Researcher: How does a nanobody grip a surface where greasy side chains lie among polar groups and exposed backbone, all of which must give up water to be buried? The target is a cystatin domain-containing protein from Mytilus.

Target sequence: MSKPQIYGGWGPEQRSDADIQALVDNNPQMISLLRAAMNDQVLQVTSLTYRSQVVAGINYVVKVRTQNNEHVLLRIFQPLPGQGQLELVKFKVTEPIPTEF

Starting nanobody, numbered sequentially along the chain: EVQLVESGGGLVRAGGSLRLSCAASLRTSDFRISTMGWFRQDPGKEREFVAAIFSIVDETSYPDSVKGRFTISKDNARNAVYLQMNNLKPEDTAVYYCAVRLLSRSGPGQLTYWGQGTQVTVSS

Predicted structure:
């Protein structure tokens, strides 16, 4: 898993929208990974808030909620064009969103 | 399908300015533009990142070599991205390419499109 250089700090926590939800949903193995970690009850997640960090690409930390009202932090990396695909870097069942993940 | 049309390249003296434009022609609403960017390439070298705008959050990124001299901006109404290049140096000479990354609205799917390139030549 690559960790790009950090060019700036994390931005403020912001409310999610349809674009962030689409970003979350564009991680095809996310649900199966969450099911493995959280006892196979996860069907989908709803994004609530996020923070972003510009690097060589952009990192997102997205707080999502399962259908059982459990909160999960997703770390997602979007590379620059031509440098790979969107990547779910890691996740953590937690509240609130930490500034370091 | 997406078509990218680049313009604004040319010859300029060191210290001068150019503004590159890239207009994207989108034929479907199933995709969201998630990233727009500019890259450059010298013959025989790898393509070098120059500027990006992460359209979902309106954040920009630049490498140190152009930071403070180049500014990327977008016009959502025209599906266009611009690169304002100031204080140009001979080492900025390259073919400049725009790129657009699309994010599917209906599930997993990302597509990247590149323009044909526009030549920028900076004379000393």

Modeller: The site spans a helix around target D19 to N26, strands bearing Y50, V54 and I58, and a loop from P79 to L86. All structures and binding effects here are computed, not measured, and may be mistaken. Each mutant is compared with the template, the best design so far.

Researcher: What does R101->Q do? This CDR3 arginine hydrogen-bonds to the backbone of target P79 and G84.

Modeller: It ranks better and becomes the template. Glutamine keeps the P79 bond and rests against P81, while binder T35 gains a bond to target Q78. A shorter side chain may fit this loop more comfortably.

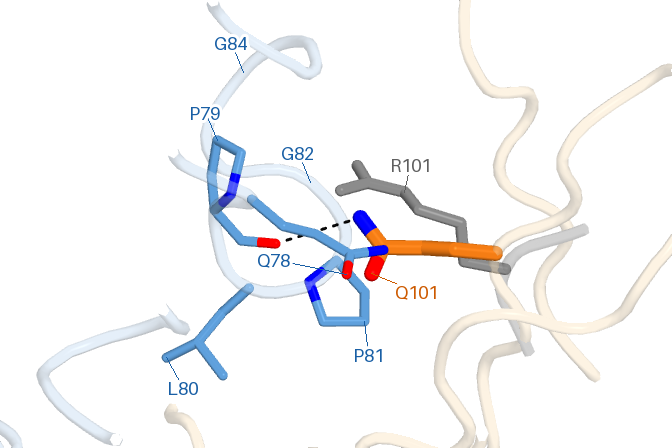
R101->Q beside target P79, P81 and G84, with the old side chain gray, the new one orange and target residues blue. Only one of the repeated predictions is pictured each time, with dashes for its possible hydrogen bonds; the text goes by what most predictions agree on, which may be fewer bonds.

Researcher: And E59->R, where the CDR2 glutamate lies against target V54?

Modeller: It is predicted to be neutral, so the template stays. Arginine keeps V54 and hydrogen-bonds to target S52, but binder Q101 loses its bond to P79, perhaps cancelling the gain.

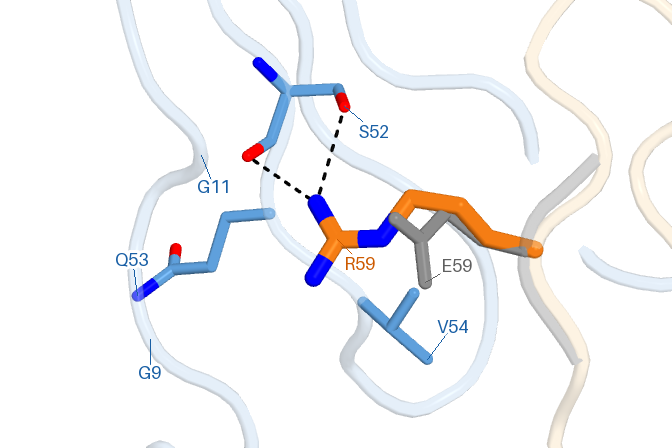
E59->R near target S52 and V54.

Researcher: What about Q101->D? The glutamine bonds to target P79 and touches P81.

Modeller: That is predicted to be harmless, with no gain. Aspartate still touches P81 and bonds instead to Q78 and the G82 backbone, apparently an even trade.

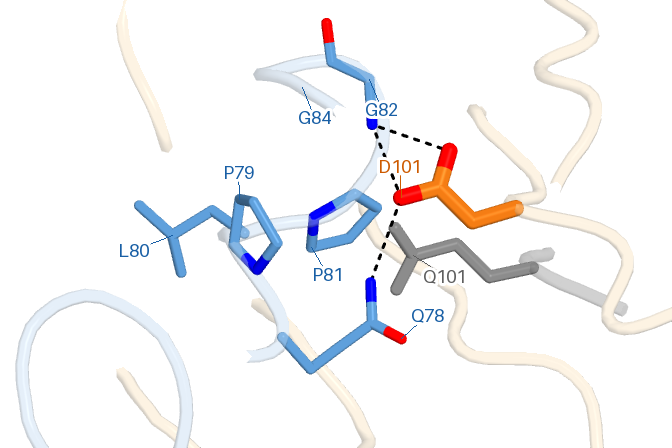
Q101->D near target Q78, P81 and G82.

Researcher: Take F54->L + G109->T. The CDR2 phenylalanine covers target V54, G57, I58 and L80, and the CDR3 glycine's backbone bonds to target N26.

Modeller: The mutant ranks far worse, and its placement on the target is too uncertain to read contacts. Leucine may underfill the hydrophobic patch, or branched threonine may strain CDR3.

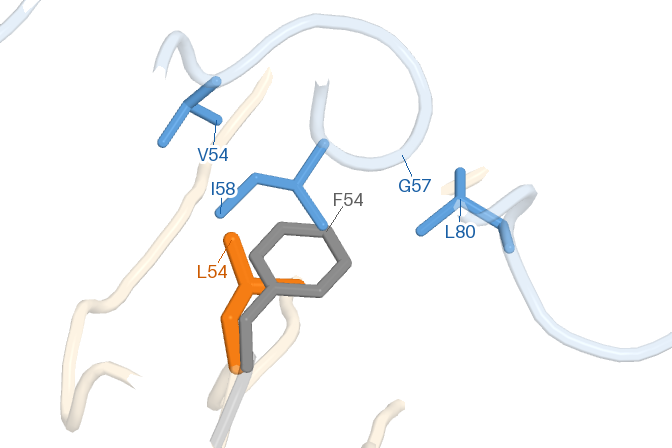
F54->L near target V54, G57, I58 and L80.

Researcher: And F54->N + G107->D? That is the same ring, plus a CDR3 glycine that only grazes target N26.

Modeller: It is predicted to be strongly deleterious, again without a reliable binding geometry. A polar amide plausibly suits that greasy patch poorly, though the aspartate could contribute.

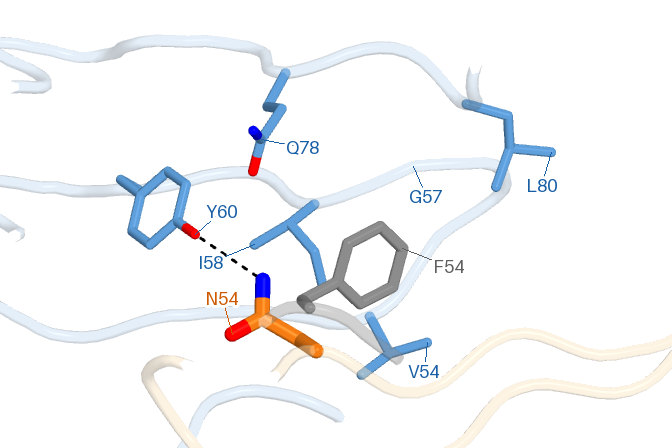
F54->N near target V54, I58 and L80.

Researcher: How does Q101->M fare, replacing the amide that meets target P79 and P81?

Modeller: It is predicted to bind far worse. Methionine touches both prolines without the hydrogen bond, and binder S34 loses its bond to target Q78. These changes don't clearly explain so large a drop.

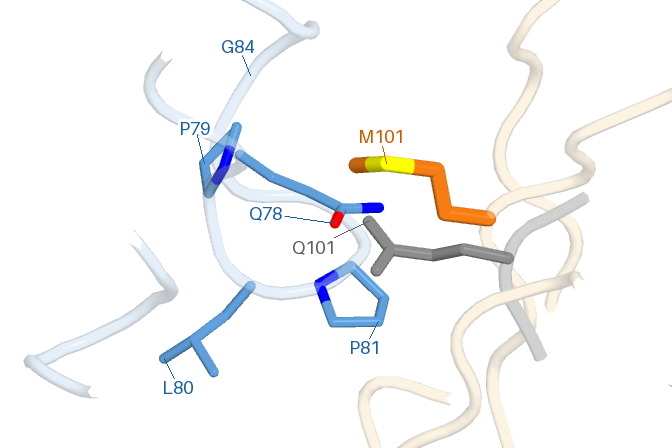
Q101->M near target Q78, P79 and P81.

Researcher: Consider R32->I + S104->G. The CDR1 arginine touches target A18 and forms a salt bridge with D19, while the CDR3 serine's backbone bonds to N26.

Modeller: Together they are expected to enhance affinity, and both enter the template. Isoleucine lies against D19 and A22, and glycine keeps the N26 bond. Nonpolar contact with the helix may outweigh an exposed salt bridge, or glycine may relax the loop.

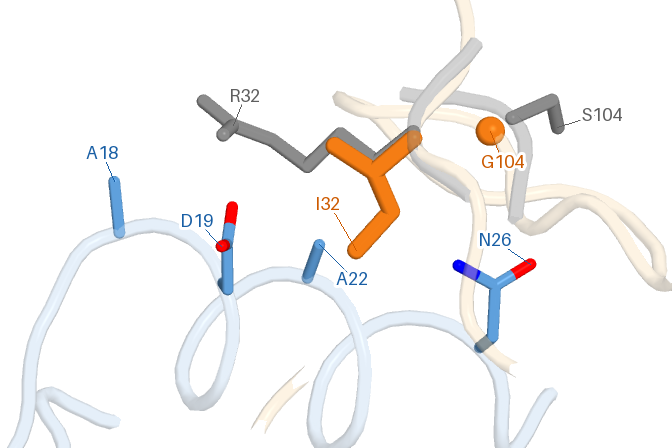
R32->I + S104->G near target D19, A22 and N26.

Researcher: What of V57->I + G109->R? The CDR2 valine contacts target Y50, and the glycine bonds to N26.

Modeller: This pair ranks worse. Isoleucine adds target I58 and arginine preserves the backbone bond, but binder A99 and Q101 lose P81. Extra bulk at either position may shift the nanobody.

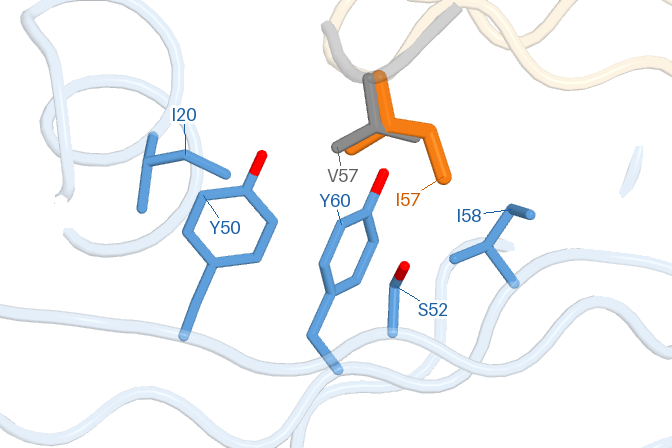
V57->I near target Y50 and I58.

Researcher: And G109->A alone, at that N26 contact?

Modeller: It ranks about the same, and glycine stays. The bond survives, presumably because it needs only backbone, although binder Q101 and T112 lose P81.

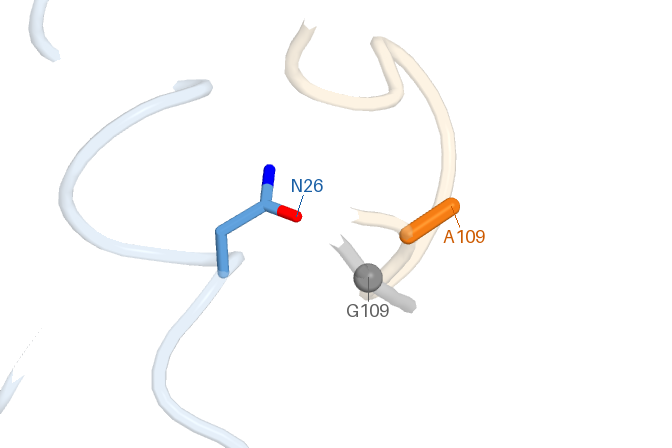
G109->A beside target N26.

Researcher: What happens with T35->V + E59->Y? The CDR1 threonine touches target P81, and the glutamate touches V54.

Modeller: The combination is predicted to be very harmful. Valine meets Q78 and P81, and tyrosine keeps V54, but binder F54 loses V54. Tyrosine may crowd the neighboring ring, or the threonine hydroxyl may be missed.

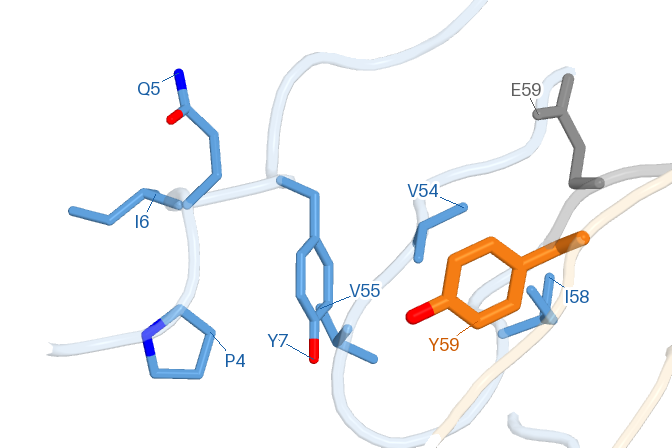
E59->Y near target V54, V55 and I58.

Researcher: How about S34->D + R105->L? The CDR1 serine hydrogen-bonds to target Q78, and the CDR3 arginine just brushes D19 and A22.

Modeller: They are expected to reduce affinity sharply, and no dependable arrangement emerges. Both make the binder more negative, which may be unwelcome near acidic D19, but that is conjecture.

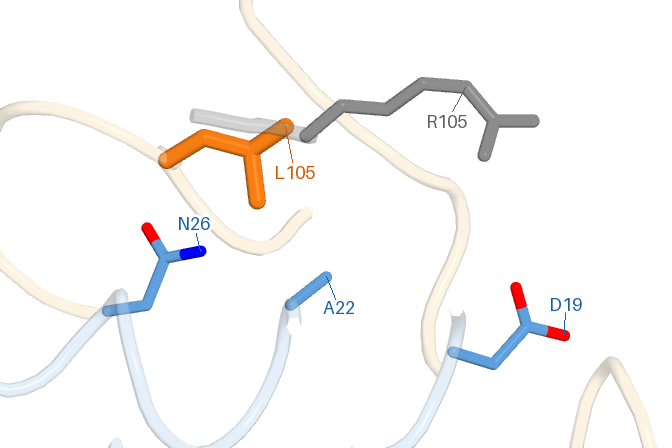
R105->L near target D19, A22 and N26, with the mutant laid onto the template's pose.

Researcher: And E59->Y + Q110->E? Besides the V54 contact, this involves a CDR3 glutamine that touches target Q85 and bonds to Q78 and the backbone of G84 and L86.

Modeller: That mutant is predicted to bind much worse. Glutamate retains Q85 and L86 but loses the Q78 and G84 bonds, perhaps because its side chain cannot donate hydrogen bonds. Tyrosine still meets V54 and binder F54 again loses it, so either replacement could be responsible.

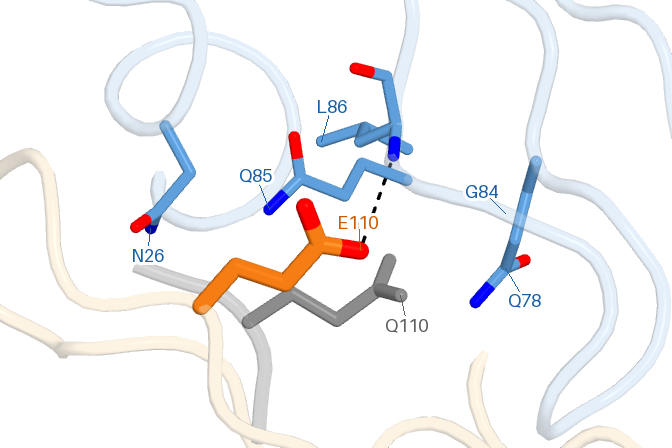
Q110->E near target Q78, G84, Q85 and L86.

Researcher: What about Q101->L? In this template the glutamine simply rests on target P81.

Modeller: It is predicted to be neutral and isn't kept. Leucine contacts Q78 and P81. A hydrogen bond therefore seems optional here, and methionine's penalty cannot be put down to hydrophobicity alone.

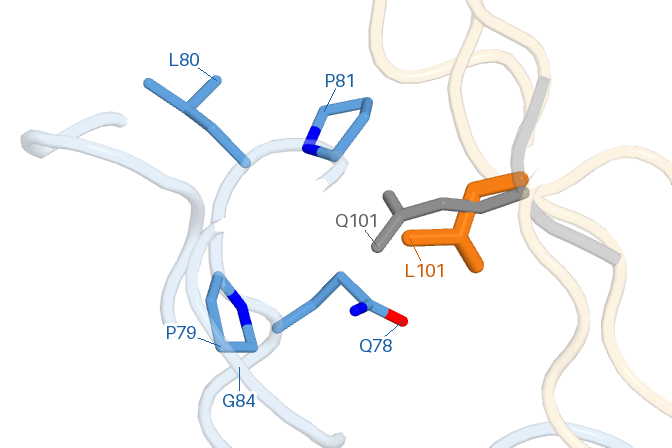
Q101->L near target Q78 and P81.

Researcher: Take G104->Y + R105->W. The glycine bonds to target N26, and the arginine skims D19 and A22.

Modeller: It ranks worse. Tyrosine keeps the backbone bond and tryptophan lies on A22, but binder G109 loses its bond to N26. The large rings may distort CDR3.

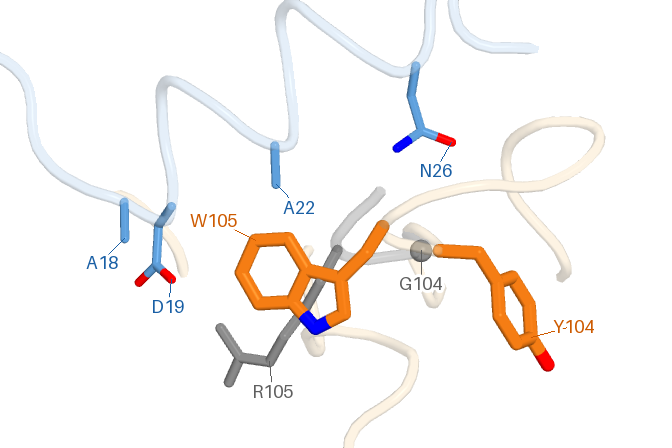
G104->Y + R105->W near target D19, A22 and N26.

Researcher: And I32->R + G109->R, where isoleucine contacts target D19 and A22 and glycine bonds to N26?

Modeller: This is predicted to be deleterious, although the D19 salt bridge returns and the N26 bond holds. Binder S34 loses its bond to target Q78. Both mutants carrying R109 rank worse, which casts suspicion on it without isolating it.

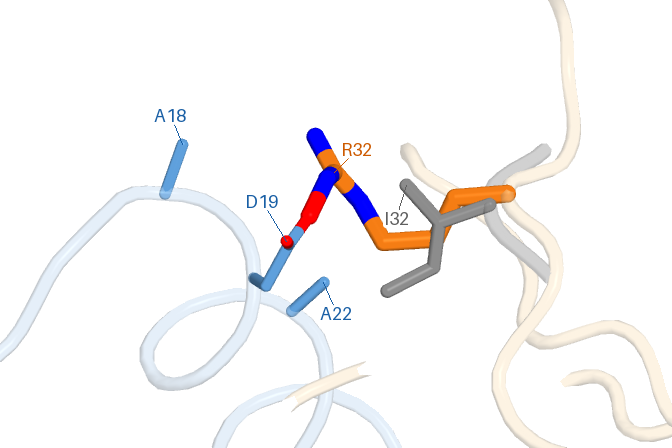
I32->R near target A18, D19 and A22.

Researcher: What about I32->R + T112->A? That pairs the same helix contact with a CDR3 threonine resting on target P81.

Modeller: The predicted effect is severely harmful. Arginine bridges to D19 but gives up A22, while alanine loses P81 and scarcely reaches G82. Thinner cover on the proline may matter, though the helix change could too.

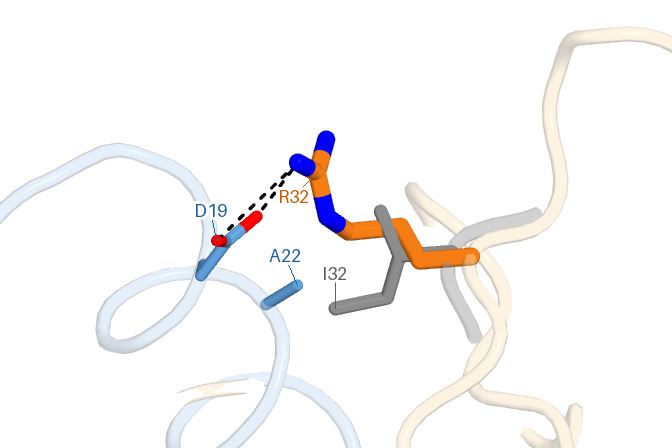
I32->R near target D19 and A22.

Researcher: And E59->R + G107->S? The glutamate lies on target V54, and the glycine is in faint contact with D25 and N26.

Modeller: The pair is predicted to be beneficial and becomes the template. Arginine keeps V54 and bonds to the side chain and backbone of S52. Serine makes no lasting contact, but binder P108 gains N26. Since E59->R alone ranks level on an earlier template, the gain may depend on serine shaping CDR3 or on the intervening replacements.

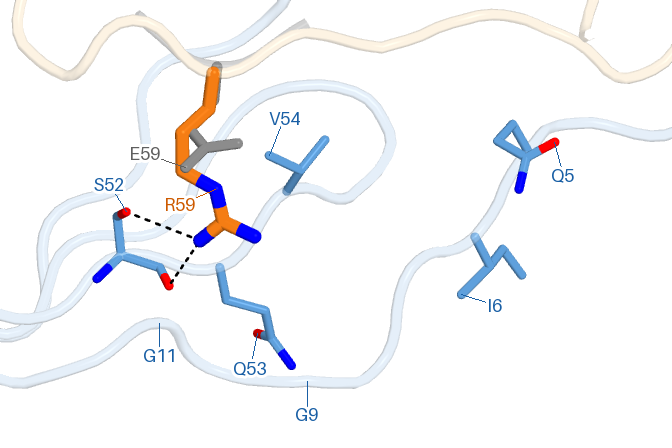
E59->R near target S52, Q53 and V54.

Researcher: What does F54->S do to the ring's contact with target V54, G57, I58 and L80?

Modeller: It is expected to reduce affinity greatly. Serine hardly reaches I58 and Y60, and binder Q101 loses its P79 bond. This isolated replacement suggests the patch needs a large hydrophobic side chain, consistent with the leucine and asparagine mutants.

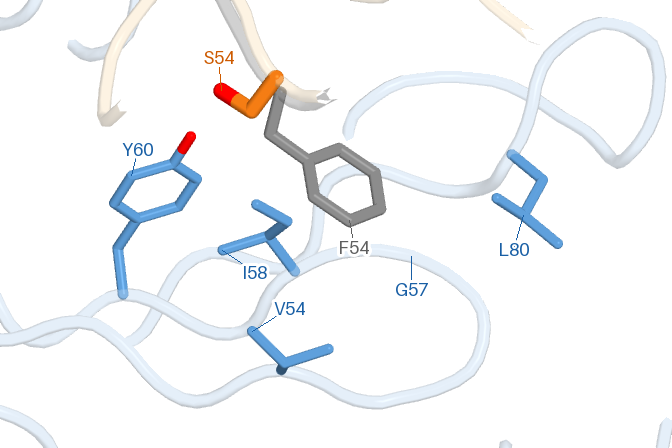
F54->S near target V54, I58, Y60 and L80.

Researcher: Which design comes out best overall?

Modeller: The one carrying R32->I + E59->R + R101->Q + S104->G + G107->S. It ranks far better than the start, with a confidently predicted interface.

Final sequence: EVQLVESGGGLVRAGGSLRLSCAASLRTSDFIISTMGWFRQDPGKEREFVAAIFSIVDRTSYPDSVKGRFTISKDNARNAVYLQMNNLKPEDTAVYYCAVQLLGRSSPGQLTYWGQGTQVTVSS

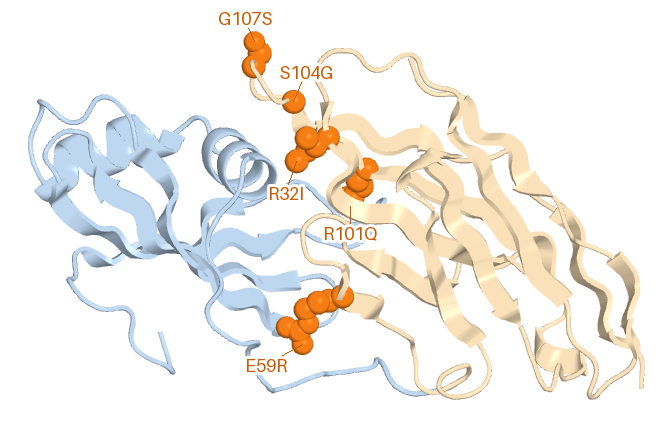
The whole final complex, with the target pale blue, the binder pale orange and side chains that differ from the start as orange spheres.

Researcher: So what does this target want from a binder?

Modeller: The predictions favor an aromatic ring at binder 54, covering target V54, G57, I58 and L80. They favor keeping target P81 surrounded, here by binder T35, F39, A99, Q101 and W114. At binder 101, glutamine beats arginine, and aspartate or leucine does about as well as glutamine.

Along the target helix, the best design uses nonpolar I32, I56 and L103, with small residues at binder 104 and 109 bonding to N26 through their backbones. Binder R59 and Q110 supply hydrogen bonds to target S52 and L86. The support for I32, G104, R59 and S107 comes from paired replacements.

The clearest things to avoid are serine at binder 54 and methionine at 101. Paired mutants also caution against tyrosine at 59, arginine at 109, large rings at 104 and 105, acids at 34 and 110, and trimming T112. Restoring the salt bridge to target D19 rescues neither mutant that has it back, so the predictions favor preserving the overall fit above adding any single attractive contact.